The binder covers a mostly helical face of the bacterial ferric uptake regulation protein, Fur, along with an adjoining strand and loop. The surface mixes hydrophobic side chains with charges of both signs.

Target sequence: MIDERMNSDELKRAGLKATLPRLKILRIFEDSDARHLTAEEIYRLLLETGEEVGLATVYRVLTQFEMAGLVRRHHFEGDKAVFELNETGHHDHMVCTACGKVLEFFDEMLEARQRELAANRGFFISDHSLYLYGTCLGMQDVGICSLRDDDAPGASTD

Starting binder sequence: MTEDERILARLFRQTGNAIPSPVLWLIIRDYYRRGDMEEYFRLLDLVEEWERRNREAAARGEPPVQ

The two are predicted to dock like this:
Amino acid sequence: MIDERMNSDELKRAGLKATLPRLKILRIFEDSDARHLTAEEIYRLLLETGEEVGLATVYRVLTQFEMAGLVRRHHFEGDKAVFELNETGHHDHMVCTACGKVLEFFDEMLEARQRELAANRGFFISDHSLYLYGTCLGMQDVGICSLRDDDAPGASTD
Amino acid sequence: MTEDERILARLFRQTGNAIPSPVLWLIIRDYYRRGDMEEYFRLLDLVEEWERRNREAAARGEPPVQ
Repeated sequence: MIDERMNSDELKRAGLKATLPRLKILRIFEDSDARHLTAEEIYRLLLETGEEVGLATVYRVLTQFEMAGLVRRHHFEGDKAVFELNETGHHDHMVCTACGKVLEFFDEMLEARQRELAANRGFFISDHSLYLYGTCLGMQDVGICSLRDDDAPGASTD
Repeated sequence: MTEDERILARLFRQTGNAIPSPVLWLIIRDYYRRGDMEEYFRLLDLVEEWERRNREAAARGEPPVQ
């Protein structure tokens, strides 16, 4: 497997030349357990690996990635911008306003329903973003976060 | 002080003042938020040059530039 070749091809398809800072930052997104990262968190991770990428370069690359469609910027709660890879598979977000946890989801039937509603009005959907704001049931019932990632041990059994 | 300001202040201390002050970063981000991309990239260019000069000074064992 050639991860660097895959990342270089991804940049090329977005219309971006493969530069070392761009490759390093894309690698951070792919390697990180966290799906959503701020520019400062990316910079800290680069410093921890000994990379010589400046914070201004991180801001520039993230802006270029956003303009090219490689990453998506979110302001889930307030003015703090977080970035995630804009992967080929579309996904939507649930945001717990009590604890701040953000979960990603995709439901093919929901997507098909959205397309159907639009088509009935003569509209073609080229893109959308769905944010569901609410409170996880644990926070509603007992004040303890119960929101689980898809791959968490208890997510599929509850 | 926002969470971003705290992170910037920590990074500033961690790098021995090689990063411009946290106030400058807030100003830069404000230009982005307002959509003034020309000034946003111009300020990033200045900071990138300043960061480069500080990395070169550190490699020579010299104090950071101001």

The binder's second and third helices lie across the target's Leu55 to Glu66 stretch, while its first helix and the following loop rest near target Glu40 and Tyr43. Each step mutates the incumbent, the best binder so far. All structures and outcomes here are predictions from modeled complexes, not measurements.

## Step 1: positions 23 and 45

With alanine in place of Val23 and serine in place of Asp45, predicted binding is improved. Position 23, in helix 2, has no steady target contact either way. Position 45, in helix 3, trades a salt bridge with target Arg60 for a hydrogen bond. Elsewhere, binder Phe41 gains a backbone hydrogen bond to that arginine, and helix 1 loses contacts, including an unfavorable approach of binder Asp4 to target Glu40. Neither mutation can be credited alone, and both carry forward.

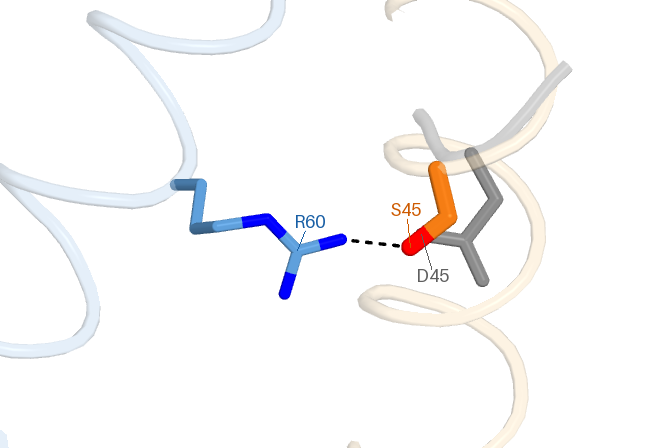
Serine in place of Asp45 beside target Arg60, with the old side chain gray, the new one orange and target residues blue. Dashes in these pictures mark polar contacts in a single prediction; the description keeps to bonds found in a majority of the models.

## Step 2: positions 25 and 33

Valine in place of Trp25, together with tyrosine in place of Arg33, is expected to give a weaker binder. The helix 2 tryptophan lies against target Leu55, Ala56 and Tyr59, a patch valine only grazes. Tyr33 adds a hydrogen bond to target His75, but the lost hydrophobic cover probably outweighs it. The incumbent stays.

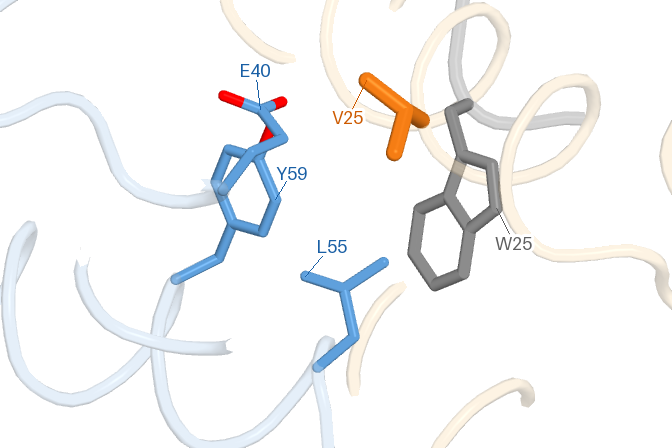
Valine in place of Trp25 near target Glu40, Leu55 and Tyr59, with the old binder laid onto the new pose.

## Step 3: positions 44 and 48

Methionine in place of Leu44 and valine in place of Glu48 are predicted to destabilize the complex severely. In the incumbent's helix 3, Leu44 nestles against target Ala56, Tyr59 and Arg60, while Glu48 hydrogen-bonds to target Thr57 and pairs with Arg60. Valine cannot supply those polar bonds, but the variant has no reliable placement, so the blame cannot be divided.

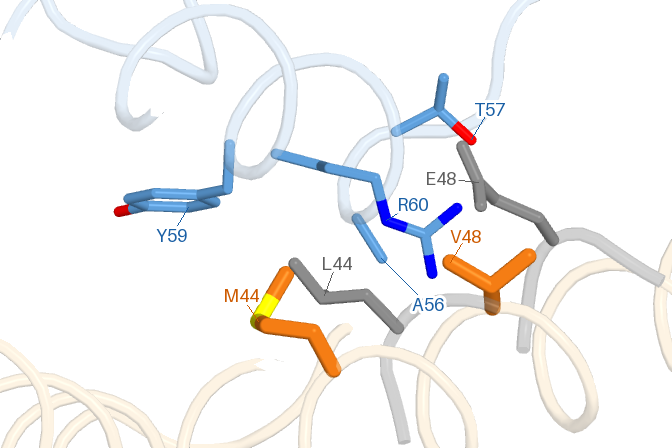
Methionine in place of Leu44 and valine in place of Glu48, with target Ala56, Thr57, Tyr59 and Arg60.

## Step 4: position 40

Leucine in place of Tyr40 sharply reduces predicted binding. This helix 3 tyrosine both leans on target Thr63 and hydrogen-bonds to it. Leucine is shorter and has no hydroxyl, which may be why the binder no longer settles into a convincing pose.

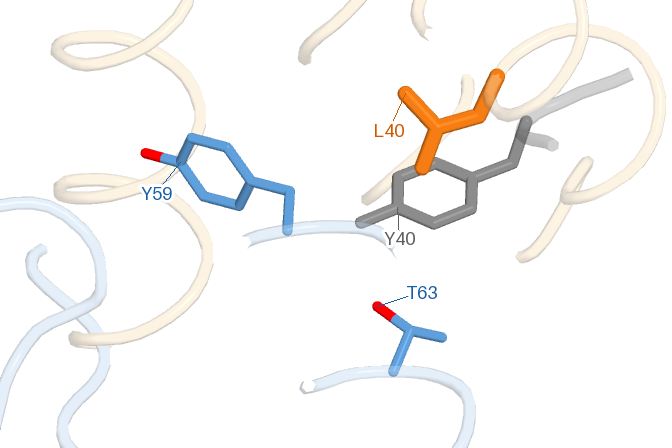
Leucine in place of Tyr40 near target Tyr59 and Thr63, with the variant laid onto the earlier design's pose.

## Step 5: position 55

With serine in place of Arg55, predicted binding is essentially unchanged. The helix 3 arginine only brushes target Glu52 and Gly54, so little is lost when serine makes no lasting contact. The incumbent keeps its arginine.

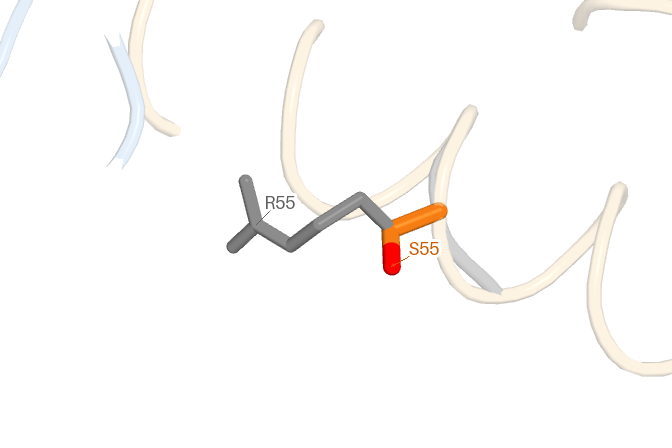
Serine in place of Arg55, with the old binder laid onto the new pose and no target residue close enough to draw.

## Step 6: position 41

Tryptophan in place of Phe41 is computed to be unfavorable. Phenylalanine touches target Arg60, Thr63, Gln64 and Met67, and its backbone hydrogen-bonds to Arg60. Tryptophan keeps only the packing on Arg60 and Thr63, suggesting that the larger ring disturbs how helix 3 sits.

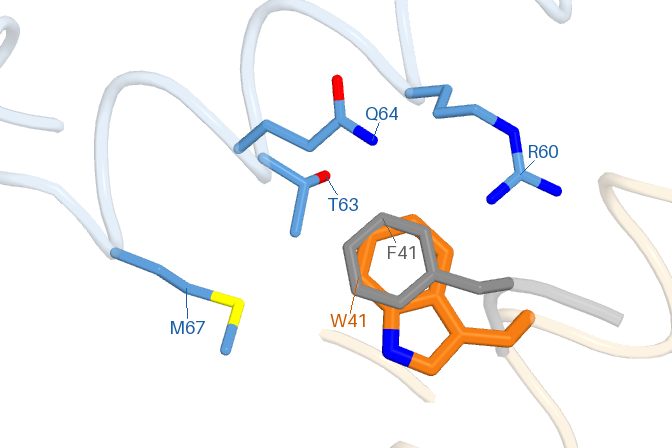
Tryptophan in place of Phe41, with target Arg60, Thr63, Gln64 and Met67.

## Step 7: position 19

Glutamate in place of Ile19 reduces predicted binding. From the loop before helix 2, isoleucine rests on target Tyr43, whereas glutamate finds no steady partner, presumably preferring water to an aromatic face. Binder Arg29 also loses its hydrogen bond to the backbone of target Asp79.

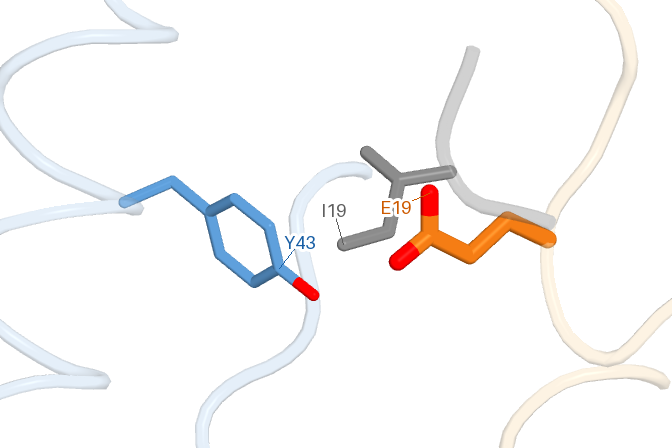
Glutamate in place of Ile19 near target Tyr43, with the old binder laid onto the new pose.

## Step 8: position 29

Glutamate in place of Arg29 is predicted to stabilize the complex greatly. From helix 2, the arginine reaches target Asp79 and bonds to its backbone. Glutamate instead forms a salt bridge with target Arg73, hydrogen-bonds to His75 and contacts Ala81. Binder Leu26 now meets target Asp79, and binder Tyr32 gains packing on Glu66 and His75 while leaving Thr63. Matching the charge of Arg73 seems to seat the helix against the strand and loop. This variant becomes the incumbent.

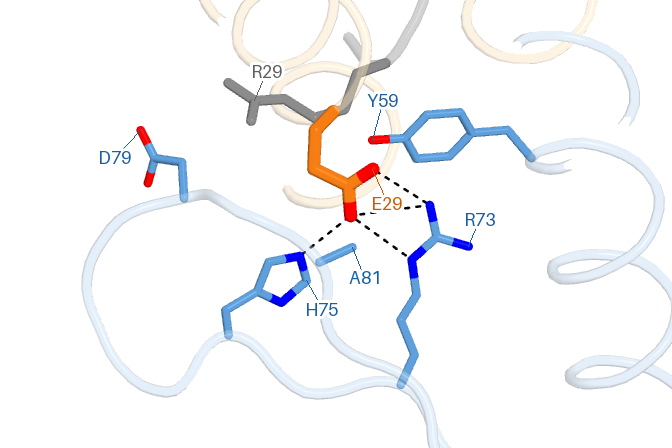
Glutamate in place of Arg29, with target Tyr59, Arg73, His75, Asp79 and Ala81.

## Step 9: position 29

Tyrosine in place of Glu29 is expected to make a weaker binder. It still hydrogen-bonds to target His75 and lies against Arg73, but the salt bridge is gone, as is the bond from binder Tyr40 to Arg73. Hydrogen bonding apparently cannot replace the charge, and Glu29 stays.

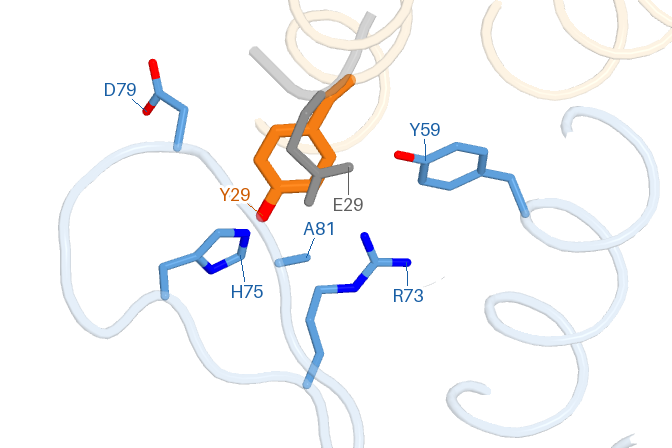
Tyrosine in place of Glu29, with target Tyr59, Arg73, His75, Asp79 and Ala81.

## Step 10: position 41

Asparagine in place of Phe41 leaves predicted binding about the same. The ring's packing on target Arg60, Thr63 and Met67 disappears, yet the backbone hydrogen bond to Arg60 survives, as it did not with tryptophan. That bond may matter more than the ring. The incumbent is retained.

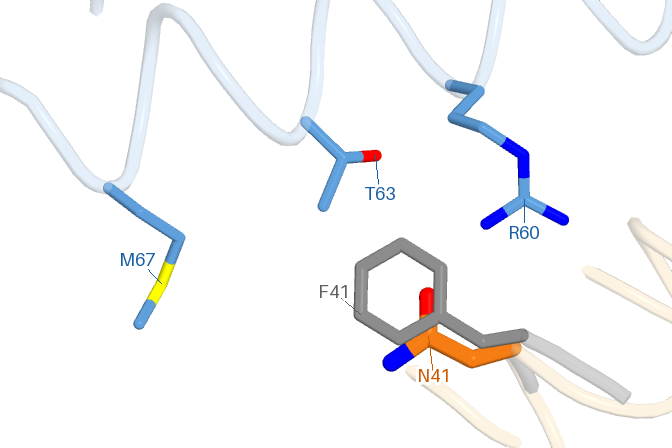
Asparagine in place of Phe41, with target Arg60, Thr63 and Met67.

## Step 11: position 33

Leucine in place of Arg33 is computed to be favorable. The helix 2 arginine contacts target His75, bonds to the backbone of Gly78 and forms a salt bridge with Asp79. Leucine simply packs against His75 and Asp79, and binder Asp30 ends up near the like-charged Asp79. These contacts do not readily explain the gain, though exposed salt bridges are often worth little. Leu33 carries forward.

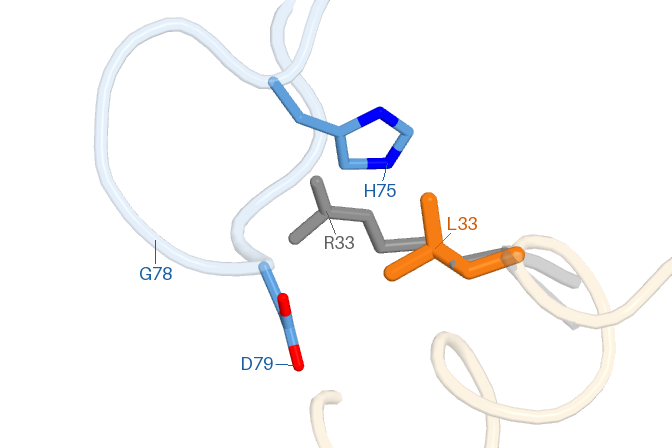
Leucine in place of Arg33, with target His75, Gly78 and Asp79.

## Step 12: position 29

With arginine back in place of Glu29, predicted binding falls steeply. The bonds to target Arg73 and His75 vanish, the arginine merely skims Asp79, and binder Leu26 comes off target Asp79 and Lys80. A positive charge seems poorly suited to a position facing Arg73.

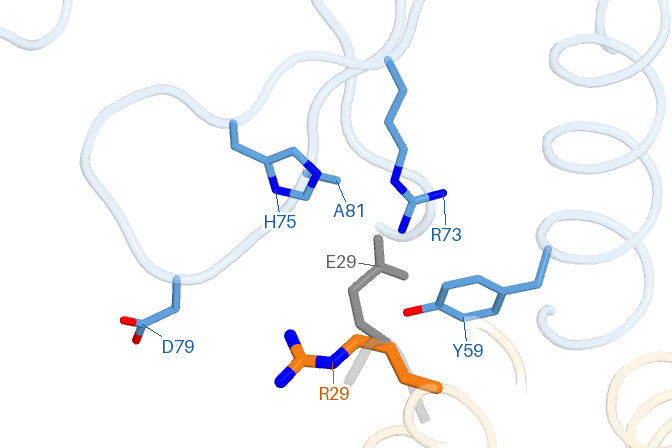
Arginine in place of Glu29, with target Tyr59, Arg73, His75, Asp79 and Ala81.

## Step 13: positions 47 and 55

Phenylalanine in place of Val47 and valine in place of Arg55 give what is expected to be a much weaker binder. Val47, in helix 3, fits against target Ala56, which the larger ring hardly touches. Position 55 loses only glancing contacts and tolerated serine earlier, so suspicion falls on the phenylalanine, although it is not tested alone.

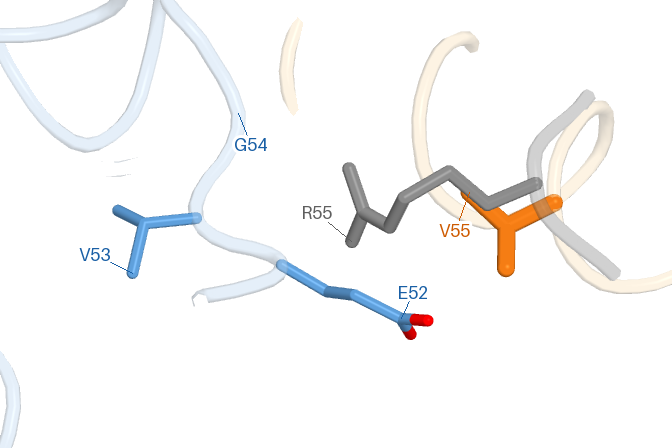
Valine in place of Arg55, with target Glu52, Val53 and Gly54.

## Step 14: positions 51 and 55

Alanine in place of Glu51, with tryptophan in place of Arg55, is predicted to destabilize the complex. Glu51, in helix 3, hydrogen-bonds to the backbone of target Leu55 and Ala56, where an acid can cap the start of the target helix. Alanine cannot do this, and Trp55 only grazes target Glu52. Binder Ile19 also leaves target Tyr43. The lost cap is the likelier cause.

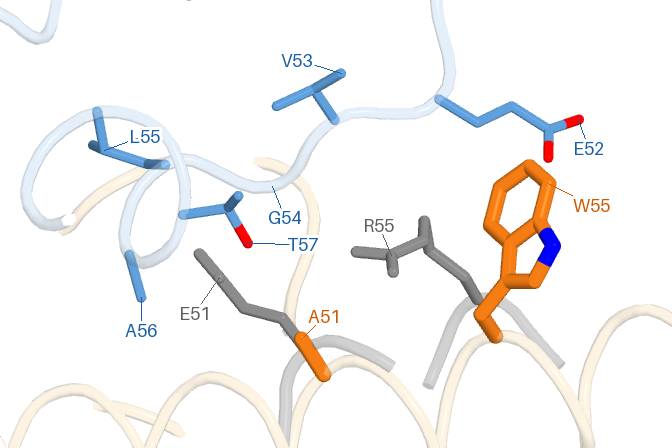
Alanine in place of Glu51 and tryptophan in place of Arg55, with target residues Glu52 through Thr57.

## Step 15: positions 29 and 37

Glutamine in place of Glu29 and tyrosine in place of Met37 are computed to be strongly unfavorable. Glutamine has glutamate's shape without its charge, and keeps neither the salt bridge to target Arg73 nor the bond to His75. In helix 3, Tyr37 reaches target Met67, where methionine only brushed Thr63. The result fits a need for acid at position 29, though Tyr37 may contribute.

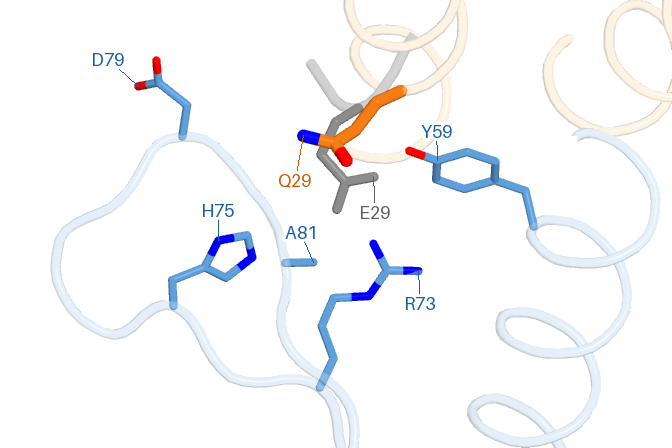
Glutamine in place of Glu29, with target Tyr59, Arg73, His75, Asp79 and Ala81.

## Step 16: position 40

Valine in place of Tyr40 greatly reduces predicted binding. In this incumbent the tyrosine hydrogen-bonds to target Thr63 and Arg73, and valine makes no stable contact at all. Taken with leucine, this suggests that the site needs tyrosine's reach and polar tip.

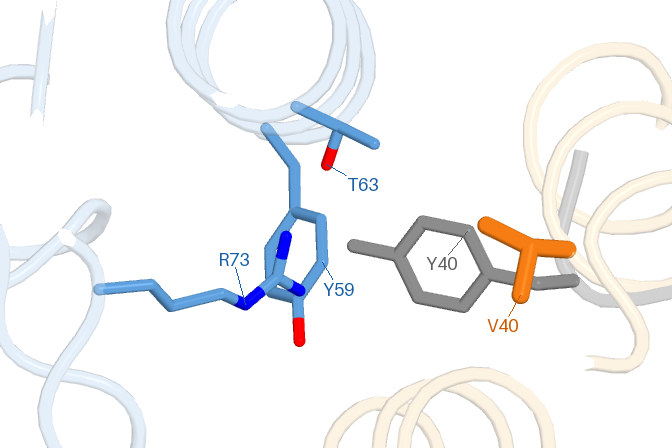
Valine in place of Tyr40, with target Tyr59, Thr63 and Arg73.

## Step 17: positions 19 and 44

With valine in place of Ile19 and glutamine in place of Leu44, a far weaker binder is expected. Val19 loses target Tyr43 and only skirts target Arg44. Gln44 still meets target Tyr59 and Arg60 but gives up Ala56, putting a polar amide in a nonpolar seat, and binder Tyr40 no longer packs on target Thr63. Either mutation could be responsible.

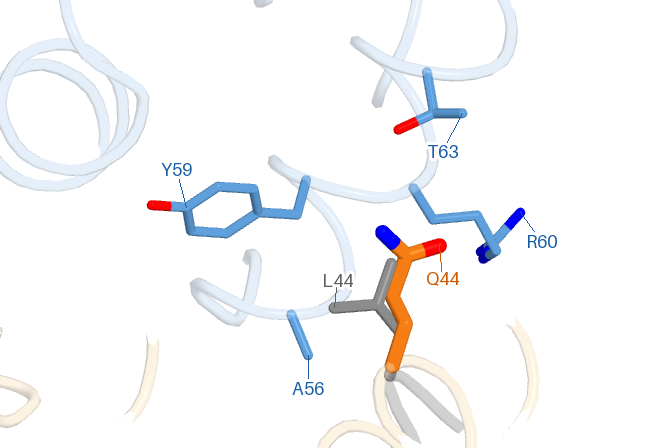
Glutamine in place of Leu44, with target Ala56, Tyr59, Arg60 and Thr63.

## Step 18: position 41

Leucine in place of Phe41 makes no real difference to predicted binding. Like asparagine, it sheds the side-chain packing but preserves the backbone hydrogen bond to target Arg60, again implying that the ring is dispensable. Phe41 remains in the incumbent.

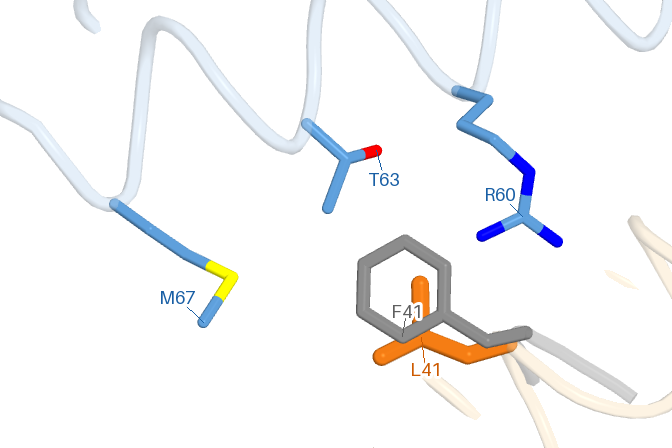
Leucine in place of Phe41, with target Arg60, Thr63 and Met67.

## Step 19: position 51

Arginine in place of Glu51 is predicted to destabilize the complex badly, and the binder can no longer be placed with confidence. Arginine cannot accept the hydrogen bonds that glutamate takes from the backbone of target Leu55 and Ala56, and its charge probably opposes the positive end of that helix.

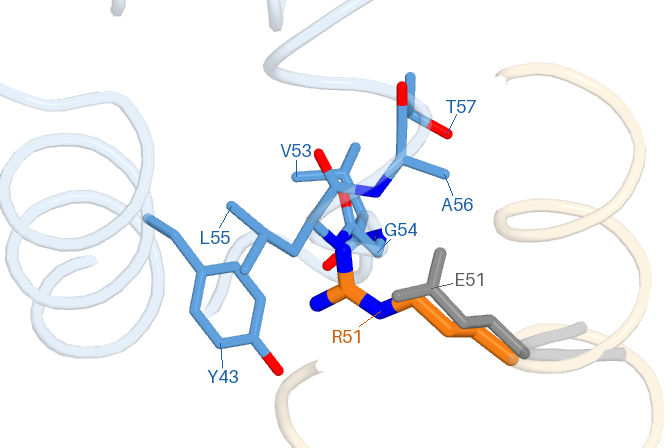
Arginine in place of Glu51 near target Tyr43 and Val53 through Thr57, with the variant laid onto the earlier design's pose.

## What this target wants

The best design is the incumbent from step 11, carrying Ala23, Glu29, Leu33 and Ser45. Its predicted binding is far better than that of the starting binder, and its interface is modeled with confidence.

Final binder sequence: MTEDERILARLFRQTGNAIPSPALWLIIEDYYLRGDMEEYFRLLSLVEEWERRNREAAARGEPPVQ

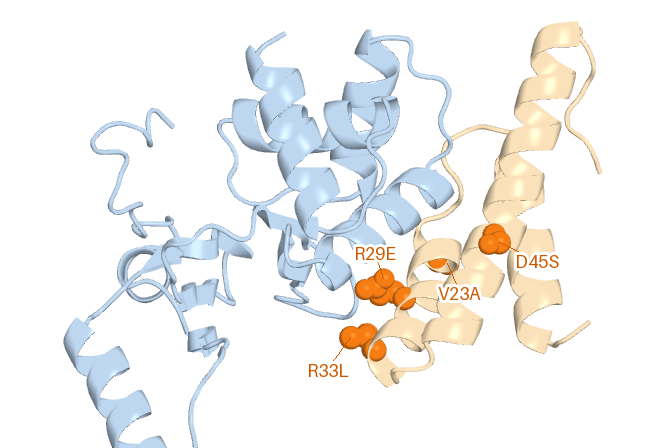
The whole final complex, with the target pale blue, the binder pale orange and side chains that differ from the start as orange spheres.

The predictions favor acids that meet the target's positive groups and hydrogen-bond donors: binder Glu29 at target Arg73 and His75, and binder Glu51 at the backbone of Leu55 and Ala56. They also favor tyrosine at binder position 40, bridging target Thr63 and Arg73, leucine at 33 against His75 and Asp79, and isoleucine at 19 on Tyr43.

Evidence from paired mutations is less certain, but supports keeping binder Trp25, Leu44 and Val47 as a hydrophobic cover for the patch around target Ala56 and Tyr59, with binder Glu48 and Ser45 engaging Arg60. Binder position 41 accepts phenylalanine, leucine or asparagine, and position 55 appears to contribute little.

The predictions argue against arginine at binder positions 29 or 51, loss of the charge at 29, aliphatic replacements at 40, an acid at 19, and extra bulk at 41 or, probably, 47.